The binder, a nanobody, covered a surface made of strands, the loops between them and the side of a helix, where hydrophobic side chains lay among charged ones. The target was a peptidase C39 domain-containing protein from Enterobacterales. All structures and binding outcomes here came from computer prediction, and none was measured experimentally.

Target sequence: MKTHPQYEPWLQGMLIIAKHYRLDFSAEHVRVTINHESQSPRQLVLEEMARQLGLGMRVVAAEAVSLDPWRLPLLAEFTGGQIAVITRMDNEGNVSLQFSGDGGLETTLTLEALGTRLKTLLVLRPLESTPDARGRLH

Starting nanobody: QVQLQESGGGLVQAGGSLRLSCAASGYLSGILNIGWYRQAPGKEREFVAAILSSGSIKYADSVKGRFTISRDNAKNTVYLQMNSLKPEDTAVYYCAALRLEDEFKRYWGQGTQVTVSS

Computed backbone of the complex, before any changes:
């Protein structure tokens, strides 16, 4: 199975979030789509990857104030290009992350260390029931 | 920059032991974690064990009780003691370090082959 180096870290992060929401999906189908859409703008590719995993995607400000327990888990890109899922925050300013490719290893950082290094921050949530499906039933 | 060099791989019978070494050099301050990953043919790379900057140690469930990670700070070397080896432990083992001060850049060694025969 072929992987796309640019998007595989993002896919791994999205899979962590999909698993958190107990979504059932095909990672291989997403990889096929990525291979066909390599010429599209990055944000559109990320949005389609998320949709195929049952997730809606929204970009939020990549700043420490955007890190809120109500928003977790979040998908983050750091200024060095690394991708991680921010999984937890405690009341003491400690933030837990899982970097793509780390096999579930959780790393803890202060909010300050994390926030100064954010480049992209995505909120991913399960898509609501499709309006077409519910529209047909009503 | 960080350079990592693994050694100690080889062929061993099931039930045997091996000790892997990872010698680190370069700019070693700011390492958030350093540890071991492995990749079997046709499989994705998986986490094995790591020492965090806090001193905490983490193991993958598949190796707990059989593998022990340790560090010799005087030699800037991390070790993986692998006991009770099984054929499913056969893989290329990589040392890796995650460095905060390089924007979470991950540095990888070249890998060392471990083959466990039945």
């Amino acid at each position: 199975m072929k992987t796309h180096p640019q998007y595989e870290p993002w896919l791994q992060g999205m899979l962590i979030i999909a698993k958190h929401y107990r979504l059932d999906f095909s990672a291989e189908h997403v990889r096929v789509t990525i291979n066909h859409e390599s010429q599209s703008p990055r944000q559109l590719v990320l949005e389609e990857m998320a949709r195929q995993l049952g997730l809606g995607m929204r970009v939020v400000a990549a700043e420490a104030v955007s890190l809120d327990p109500w928003r977790l888990p979040l998908l983050a890109e750091f200024t060095g290009g690394q991708i991680a899922v921010i999984t937890r925050m405690d009341n003491e300013g400690n933030v837990s992350l899982q970097f793509s490719g780390d096999g579930g290893l959780e790393t803890t950082l202060t909010l300050e260390a994390l926030g100064t290094r954010l480049k992209t921050l995505l909120v991913l949530r399960p898509l609501e029931s499709t309006p077409d499906a519910r529209g047909r039933l009503h | 920059q960080v350079q990592l060099q693994e050694s100690g791989g080889g062929l061993v019978q099931a039930g045997g032991s091996l000790r892997l070494s990872c010698a680190a050099s370069g700019y070693l301050s700011g390492i958030l974690n350093i540890g071991w990953y492995r990749q079997a043919p046709g499989k994705e790379r998986e986490f094995v064990a790591a020492i965090l900057s806090s001193g905490s140690i983490k193991y993958a469930d598949s190796v707990k009780g059989r593998f022990t990670i340790s560090r010799d700070n005087a030699k800037n070397t991390v070790y993986l003691q692998m006991n009770s080896l099984k054929p499913e432990d056969t893989a290329v083992y990589y040392c890796a370090a995650l460095r905060l001060e390089d924007e979470f850049k991950r540095y990888w060694g070249q890998g060392t082959q471990v083959t466990v025969s039945s």

Residues are numbered sequentially along each chain, not by an antibody scheme. Every swap was made in the binder, and each mutant was built on and compared with the working design, the best up to that point.

## Mutant 1: N33K

N33K, in CDR1, came out far behind in the prediction. Asn33 had hydrogen-bonded to the target's Thr107, whereas with lysine the binder found no reliable placement. A long, charged side chain may have been unable to replace that short polar link.

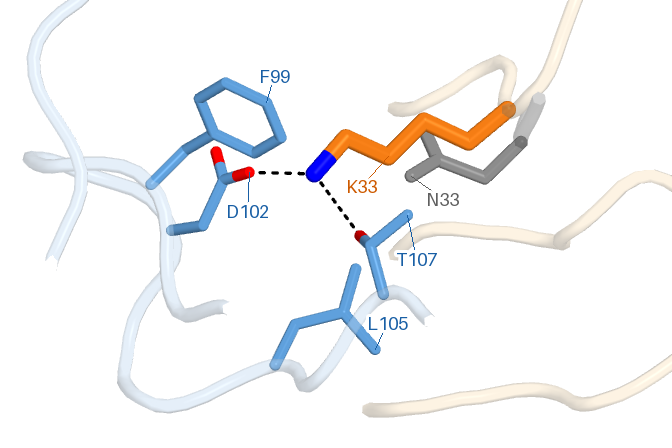
N33K near target Phe99, Asp102, Leu105 and Thr107, with the old side chain gray, the new one orange and target residues blue. Only one of the repeated predictions is pictured each time, with dashes for its possible hydrogen bonds; the text counts only contacts that most of the models share.

## Mutant 2: F104Y

The CDR3 swap F104Y also fell far behind. Phe104 had nestled among target Phe78, Gln82, Phe99, Leu109 and Arg117, and the tyrosine version could not be placed with confidence. The added hydroxyl probably suited this largely hydrophobic pocket poorly.

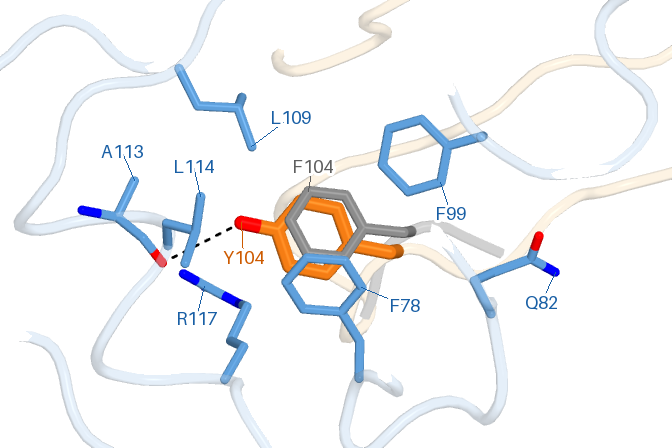
F104Y with target Phe78, Gln82, Phe99, Leu109 and Arg117.

## Mutant 3: L52T

With L52T in CDR2, the mutant came out far ahead in the prediction and became the working design. Leu52 had only grazed target Leu105 and Glu106, while threonine rested against Leu105. The binder's Phe47 moved from target Leu105 to Asp102, and its Lys58 reached target Gly103 and Gly104. The smaller side chain may have let this target loop settle more snugly.

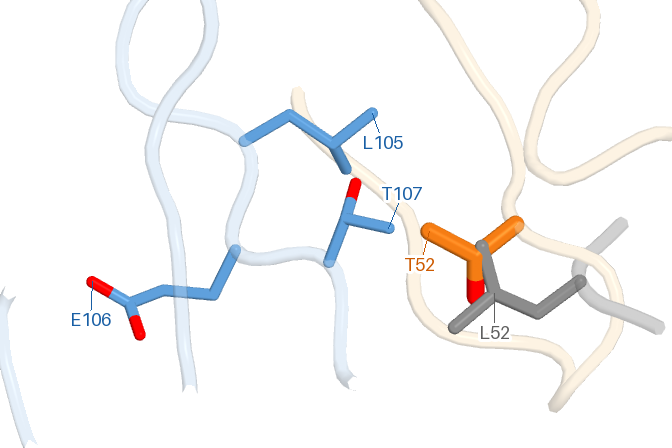
L52T beside target Leu105, Glu106 and Thr107.

## Mutant 4: K58Q and F104W

Pairing K58Q in CDR2 with F104W in CDR3 put the mutant behind. Glutamine kept lysine's contacts and added a hydrogen bond to the backbone of target Gly103. Tryptophan occupied the same pocket as phenylalanine, but a backbone hydrogen bond to target Gln82 disappeared, as did the salt bridge from binder Glu101 to target Arg117. The larger ring may have nudged CDR3, though neither swap could be blamed alone.

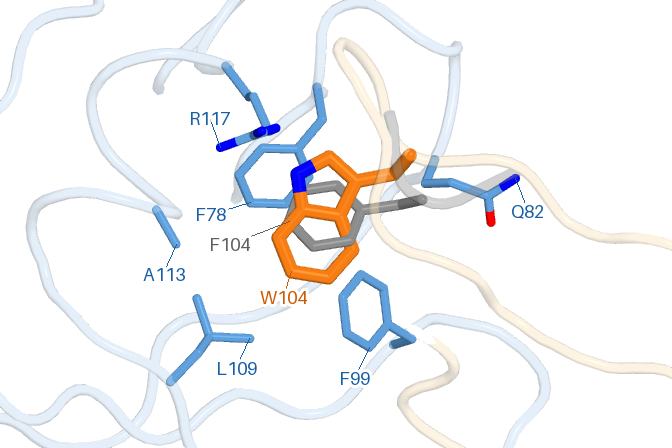
F104W among target Phe78, Gln82, Phe99, Leu109 and Arg117.

## Mutant 5: L32M and L98W

The prediction placed L32M (CDR1) with L98W (CDR3) far behind. Leu32 had lain against target Thr107 and Leu109, and Leu98 against Gln82 and Phe99. In the mutant the binder shifted, leaving methionine without a lasting contact and tryptophan on target Leu105. Perhaps the indole was too bulky for the original fit, but the swaps were not separated.

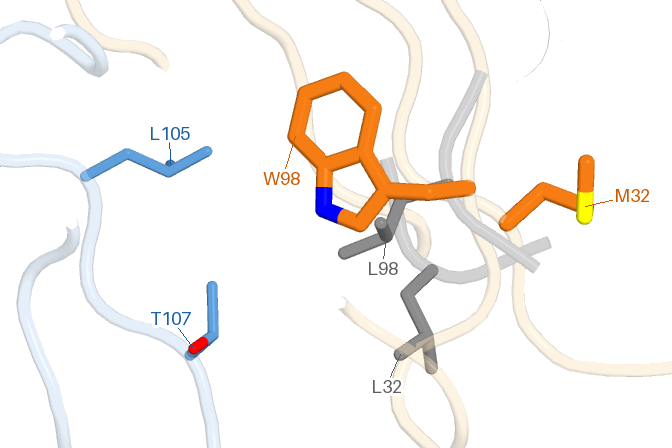
L98W and L32M near target Leu105 and Thr107, with the old binder laid onto the new pose.

## Mutant 6: D102P

D102P, in CDR3, came out ahead and was carried forward. Neither the binder's aspartate nor the proline touched the target consistently, and binder Glu103 lost its hydrogen bond to target Thr79, so contacts did not explain the gain. Proline may have steadied the loop by restricting its backbone.

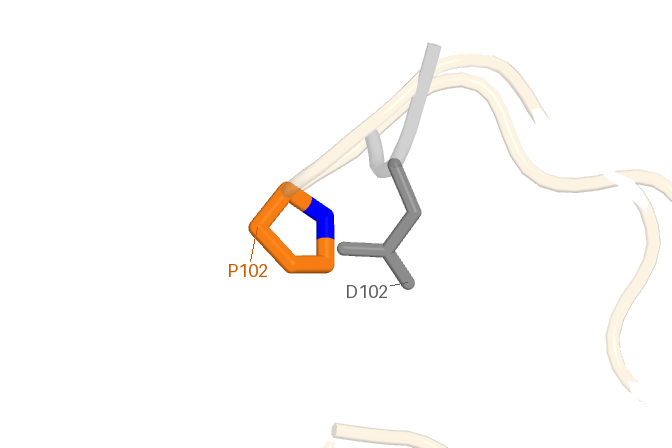
D102P, with no target residue close enough to be drawn.

## Mutant 7: R106K

The CDR3 swap R106K finished behind in the prediction. Both side chains formed a salt bridge with target Asp102, but binder Asn33 lost the hydrogen bond it had by then made to that aspartate. Arginine's broad guanidinium group may have organized this polar cluster better than a single amine.

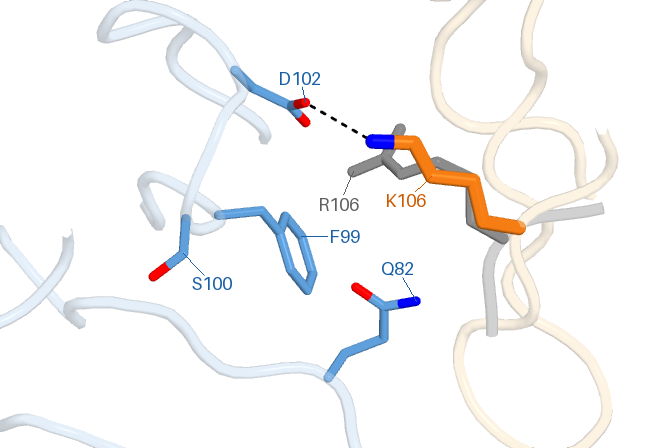
R106K with target Gln82, Phe99, Ser100 and Asp102.

## Mutant 8: F104G

F104G left the mutant far behind. Phenylalanine had pressed against target Phe78, Phe99 and Arg117, while glycine merely brushed Gly80 to Gln82. Binder Leu32 and Leu100 reached the target's two phenylalanines, but apparently could not make up for the emptied pocket.

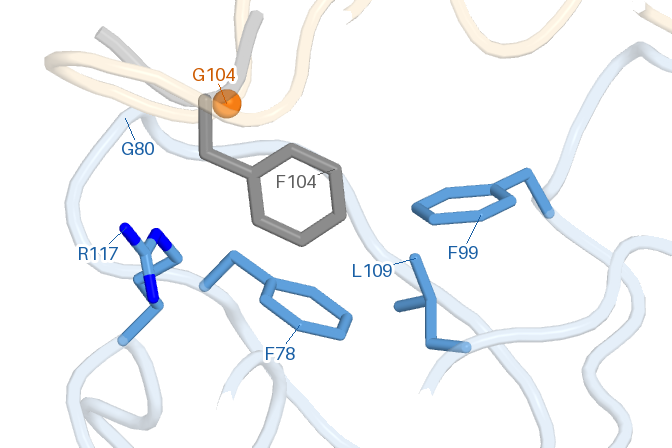
F104G with target Phe78, Gly80, Phe99, Leu109 and Arg117.

## Mutant 9: F104Y

Tried on the current working design, F104Y again came out far behind. Tyrosine kept target Phe78 and Phe99 and hydrogen-bonded to the backbone of Ala113, but lost Arg117, and binder Leu100 left target Leu109 and Arg117. Accommodating the hydroxyl seemed to cost more than its new bond returned.

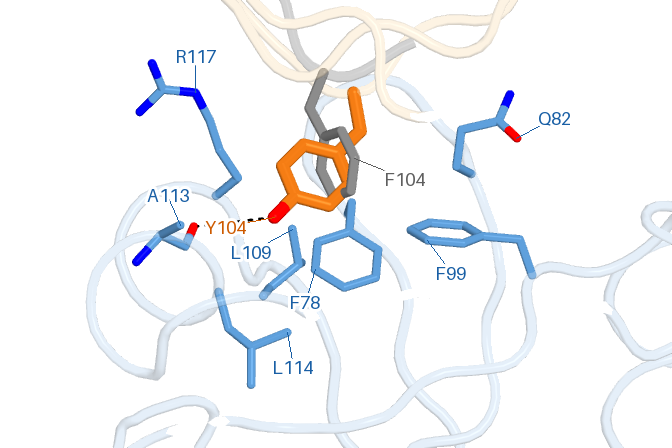
F104Y with target Phe78, Phe99, Leu109, Ala113 and Arg117.

## Mutant 10: K58H

In CDR2, K58H came out behind. Lysine had stretched along target Gly103, Gly104 and Leu105; histidine lay against the latter two and hydrogen-bonded to the Gly103 backbone. As in the glutamine mutant, that bond came with no predicted gain. Lysine's reach or charge may have better suited this acidic loop.

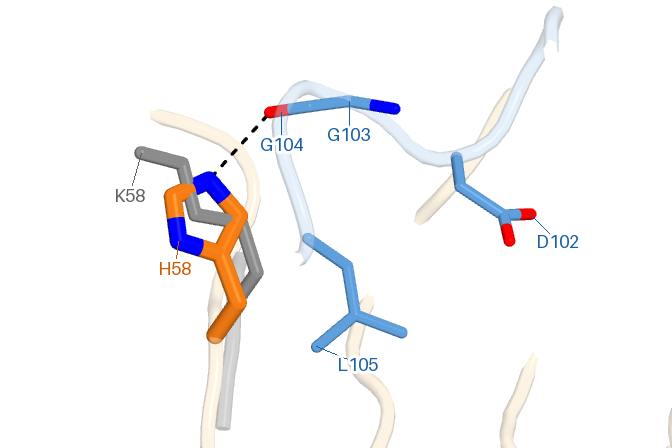
K58H beside target Asp102, Gly103, Gly104 and Leu105.

## Mutant 11: E101G and F104I

Together, the CDR3 swaps E101G and F104I moved ahead in the prediction, and both entered the working design. The salt bridge from Glu101 to target Arg117 gave way to hydrogen bonds with that arginine involving the backbone at binder Gly101 and Pro102. Isoleucine kept phenylalanine's contacts with target Phe78, Phe99 and Arg117 and added Gln82. A flexible glycine and a compact hydrophobic anchor may have let the loop sit closer, but the credit could not be divided.

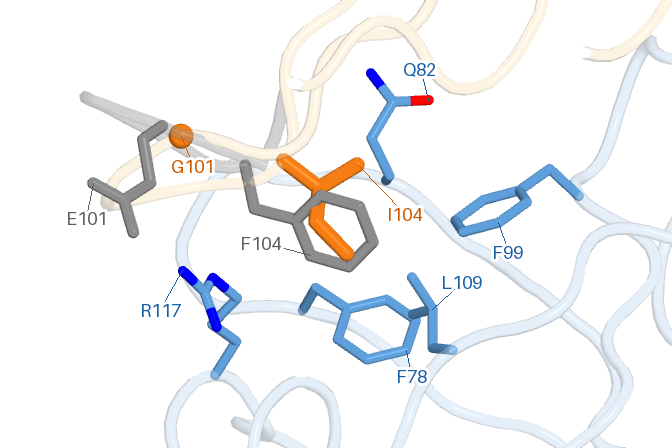
F104I and E101G with target Phe78, Gln82, Phe99, Leu109 and Arg117.

## Mutant 12: S56R

S56R, in CDR2, came out level and was not kept. Serine had skimmed target Leu105, whereas arginine leaned against Glu106 without a salt bridge. This contact at the rim seemed to add little.

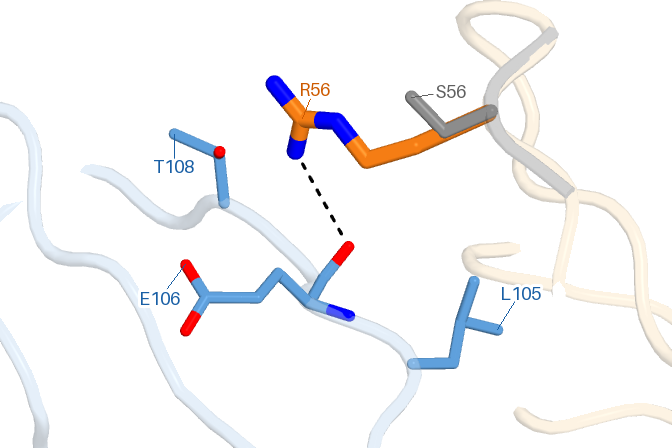
S56R near target Leu105, Glu106 and Thr108.

## Mutant 13: E103S

The prediction hardly moved with E103S in CDR3, so the glutamate stayed. It had covered target Thr79 and Gly80, while serine reached only Thr79. A new backbone hydrogen bond between binder Ile104 and target Thr79 may have offset the one lost between binder Pro102 and target Arg117.

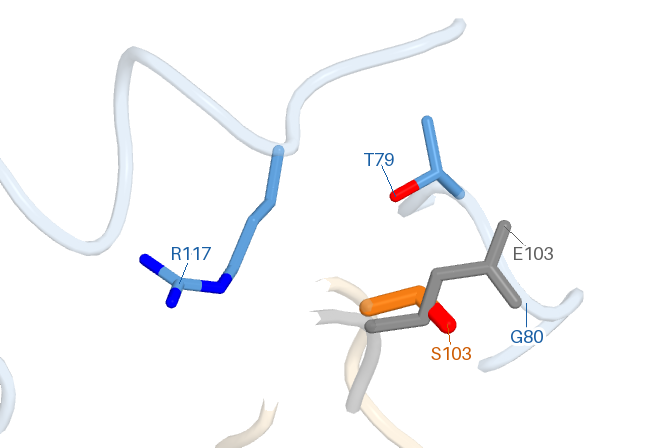
E103S with target Thr79, Gly80 and Arg117.

## Mutant 14: I57K

I57K, in CDR2, drew about even with the working design and was set aside. Both side chains had only glancing contact with target Leu105, which probably left little to gain or lose.

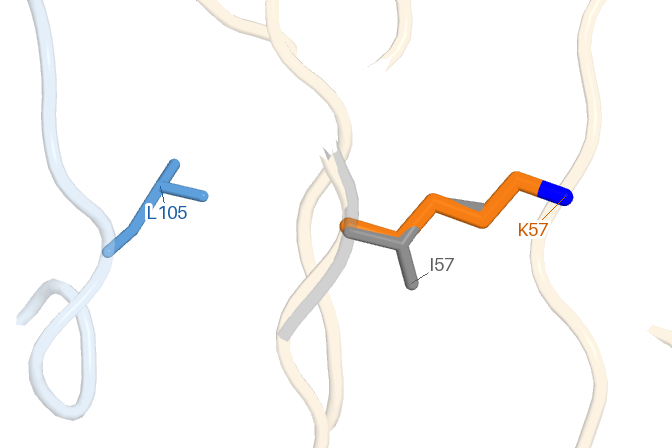
I57K near target Leu105.

## Mutant 15: E103L

E103L likewise finished level and was not adopted. Leucine lay against target Thr79 and Gly80 just as glutamate had. Taken with the serine result, this suggested that the position needed no charge.

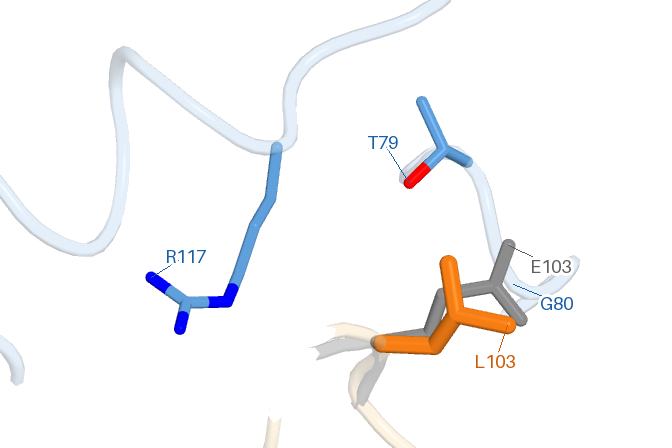
E103L with target Thr79, Gly80 and Arg117.

## Mutant 16: L32I and L100G

Combining L32I in CDR1 with L100G in CDR3 brought the mutant out behind. Both leucines had touched target Leu109, and neither replacement did. Isoleucine kept only target Thr107, and glycine scarcely reached Arg117. Uncovering Leu109 was a plausible cause, to which either swap could have contributed.

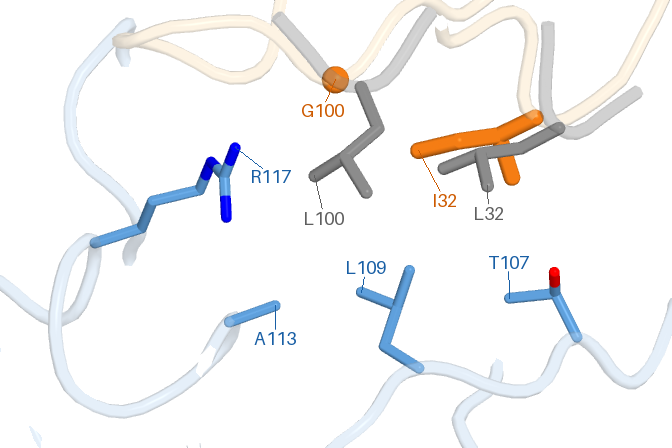
L32I and L100G with target Thr107, Leu109, Ala113 and Arg117.

## Mutant 17: L100F

L100F fell behind in the prediction. Phenylalanine retained leucine's contacts with target Leu109 and Arg117 and added Ala113, while binder Tyr37 and Arg106 gained hydrogen bonds to the target's backbone. The contacts did not account for the loss, though leucine's shape may have fitted better beside the helix.

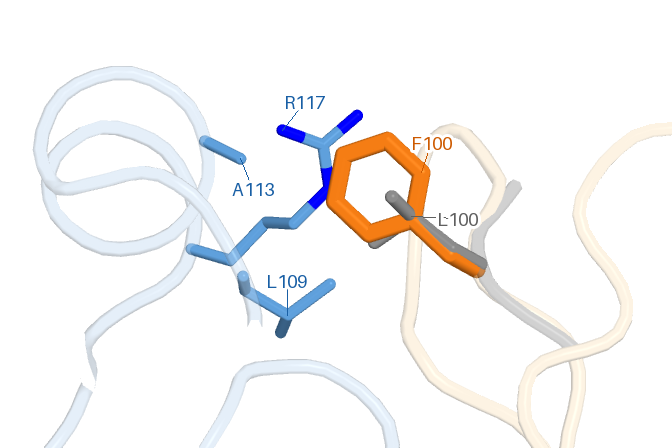
L100F against target Leu109, Ala113 and Arg117.

## Mutant 18: L32F and N33D

The CDR1 pair L32F and N33D came out far behind. Phenylalanine kept leucine's contacts with target Thr107 and Leu109 and added Phe99. Asn33 had hydrogen-bonded to target Asp102 and touched Leu105, whereas aspartate set a negative charge close to Asp102. Repulsion was the likely problem, though neither swap was tested alone.

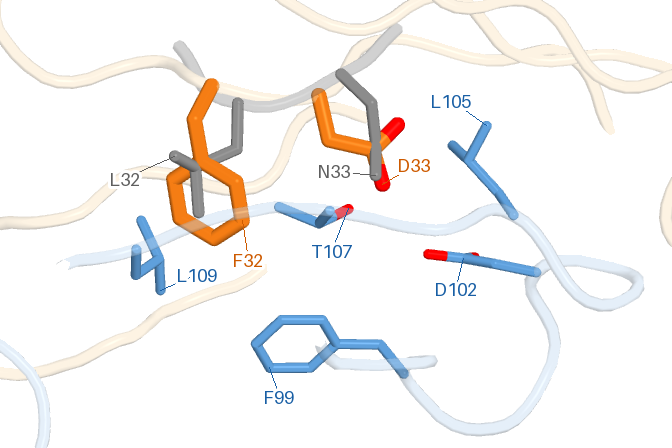
L32F and N33D with target Phe99, Asp102, Leu105, Thr107 and Leu109.

## The final design and what the target favored

The best design overall was mutant 11, which carried L52T, E101G, D102P and F104I. It came out far ahead of the starting nanobody in the prediction, with a confidently modelled interface.

Final nanobody: QVQLQESGGGLVQAGGSLRLSCAASGYLSGILNIGWYRQAPGKEREFVAAITSSGSIKYADSVKGRFTISRDNAKNTVYLQMNSLKPEDTAVYYCAALRLGPEIKRYWGQGTQVTVSS

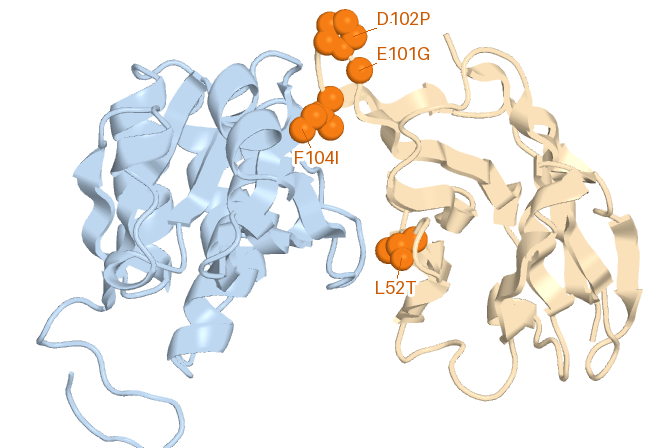
The whole final complex, with the target pale blue, the binder pale orange and the side chains that differ from the start as orange spheres.

The predictions favored a hydrophobic side chain at binder position 104, set against target Phe78, Phe99 and Arg117. Phenylalanine served, as did isoleucine alongside binder Gly101, while glycine and tyrosine fared very poorly. Leucines at binder positions 32, 98 and 100 covered the adjoining strands, and every mutant that replaced one fell behind, although only position 100 was tested alone.

Around target Asp102, the predictions favored a neutral asparagine at binder position 33 and arginine at 106, supported by framework Tyr37 and Phe47. Along target Gly103 to Leu105, they favored a small threonine at binder position 52 and lysine at 58. The binder's Gly101 and Pro102 met target Arg117 through their backbone, with no need for a salt bridge, and binder positions 56, 57 and 103 tolerated the swaps tried. The changes to avoid were a charge at position 33, an empty or hydroxyl-bearing position 104, and extra bulk among the leucines, even when it added contacts.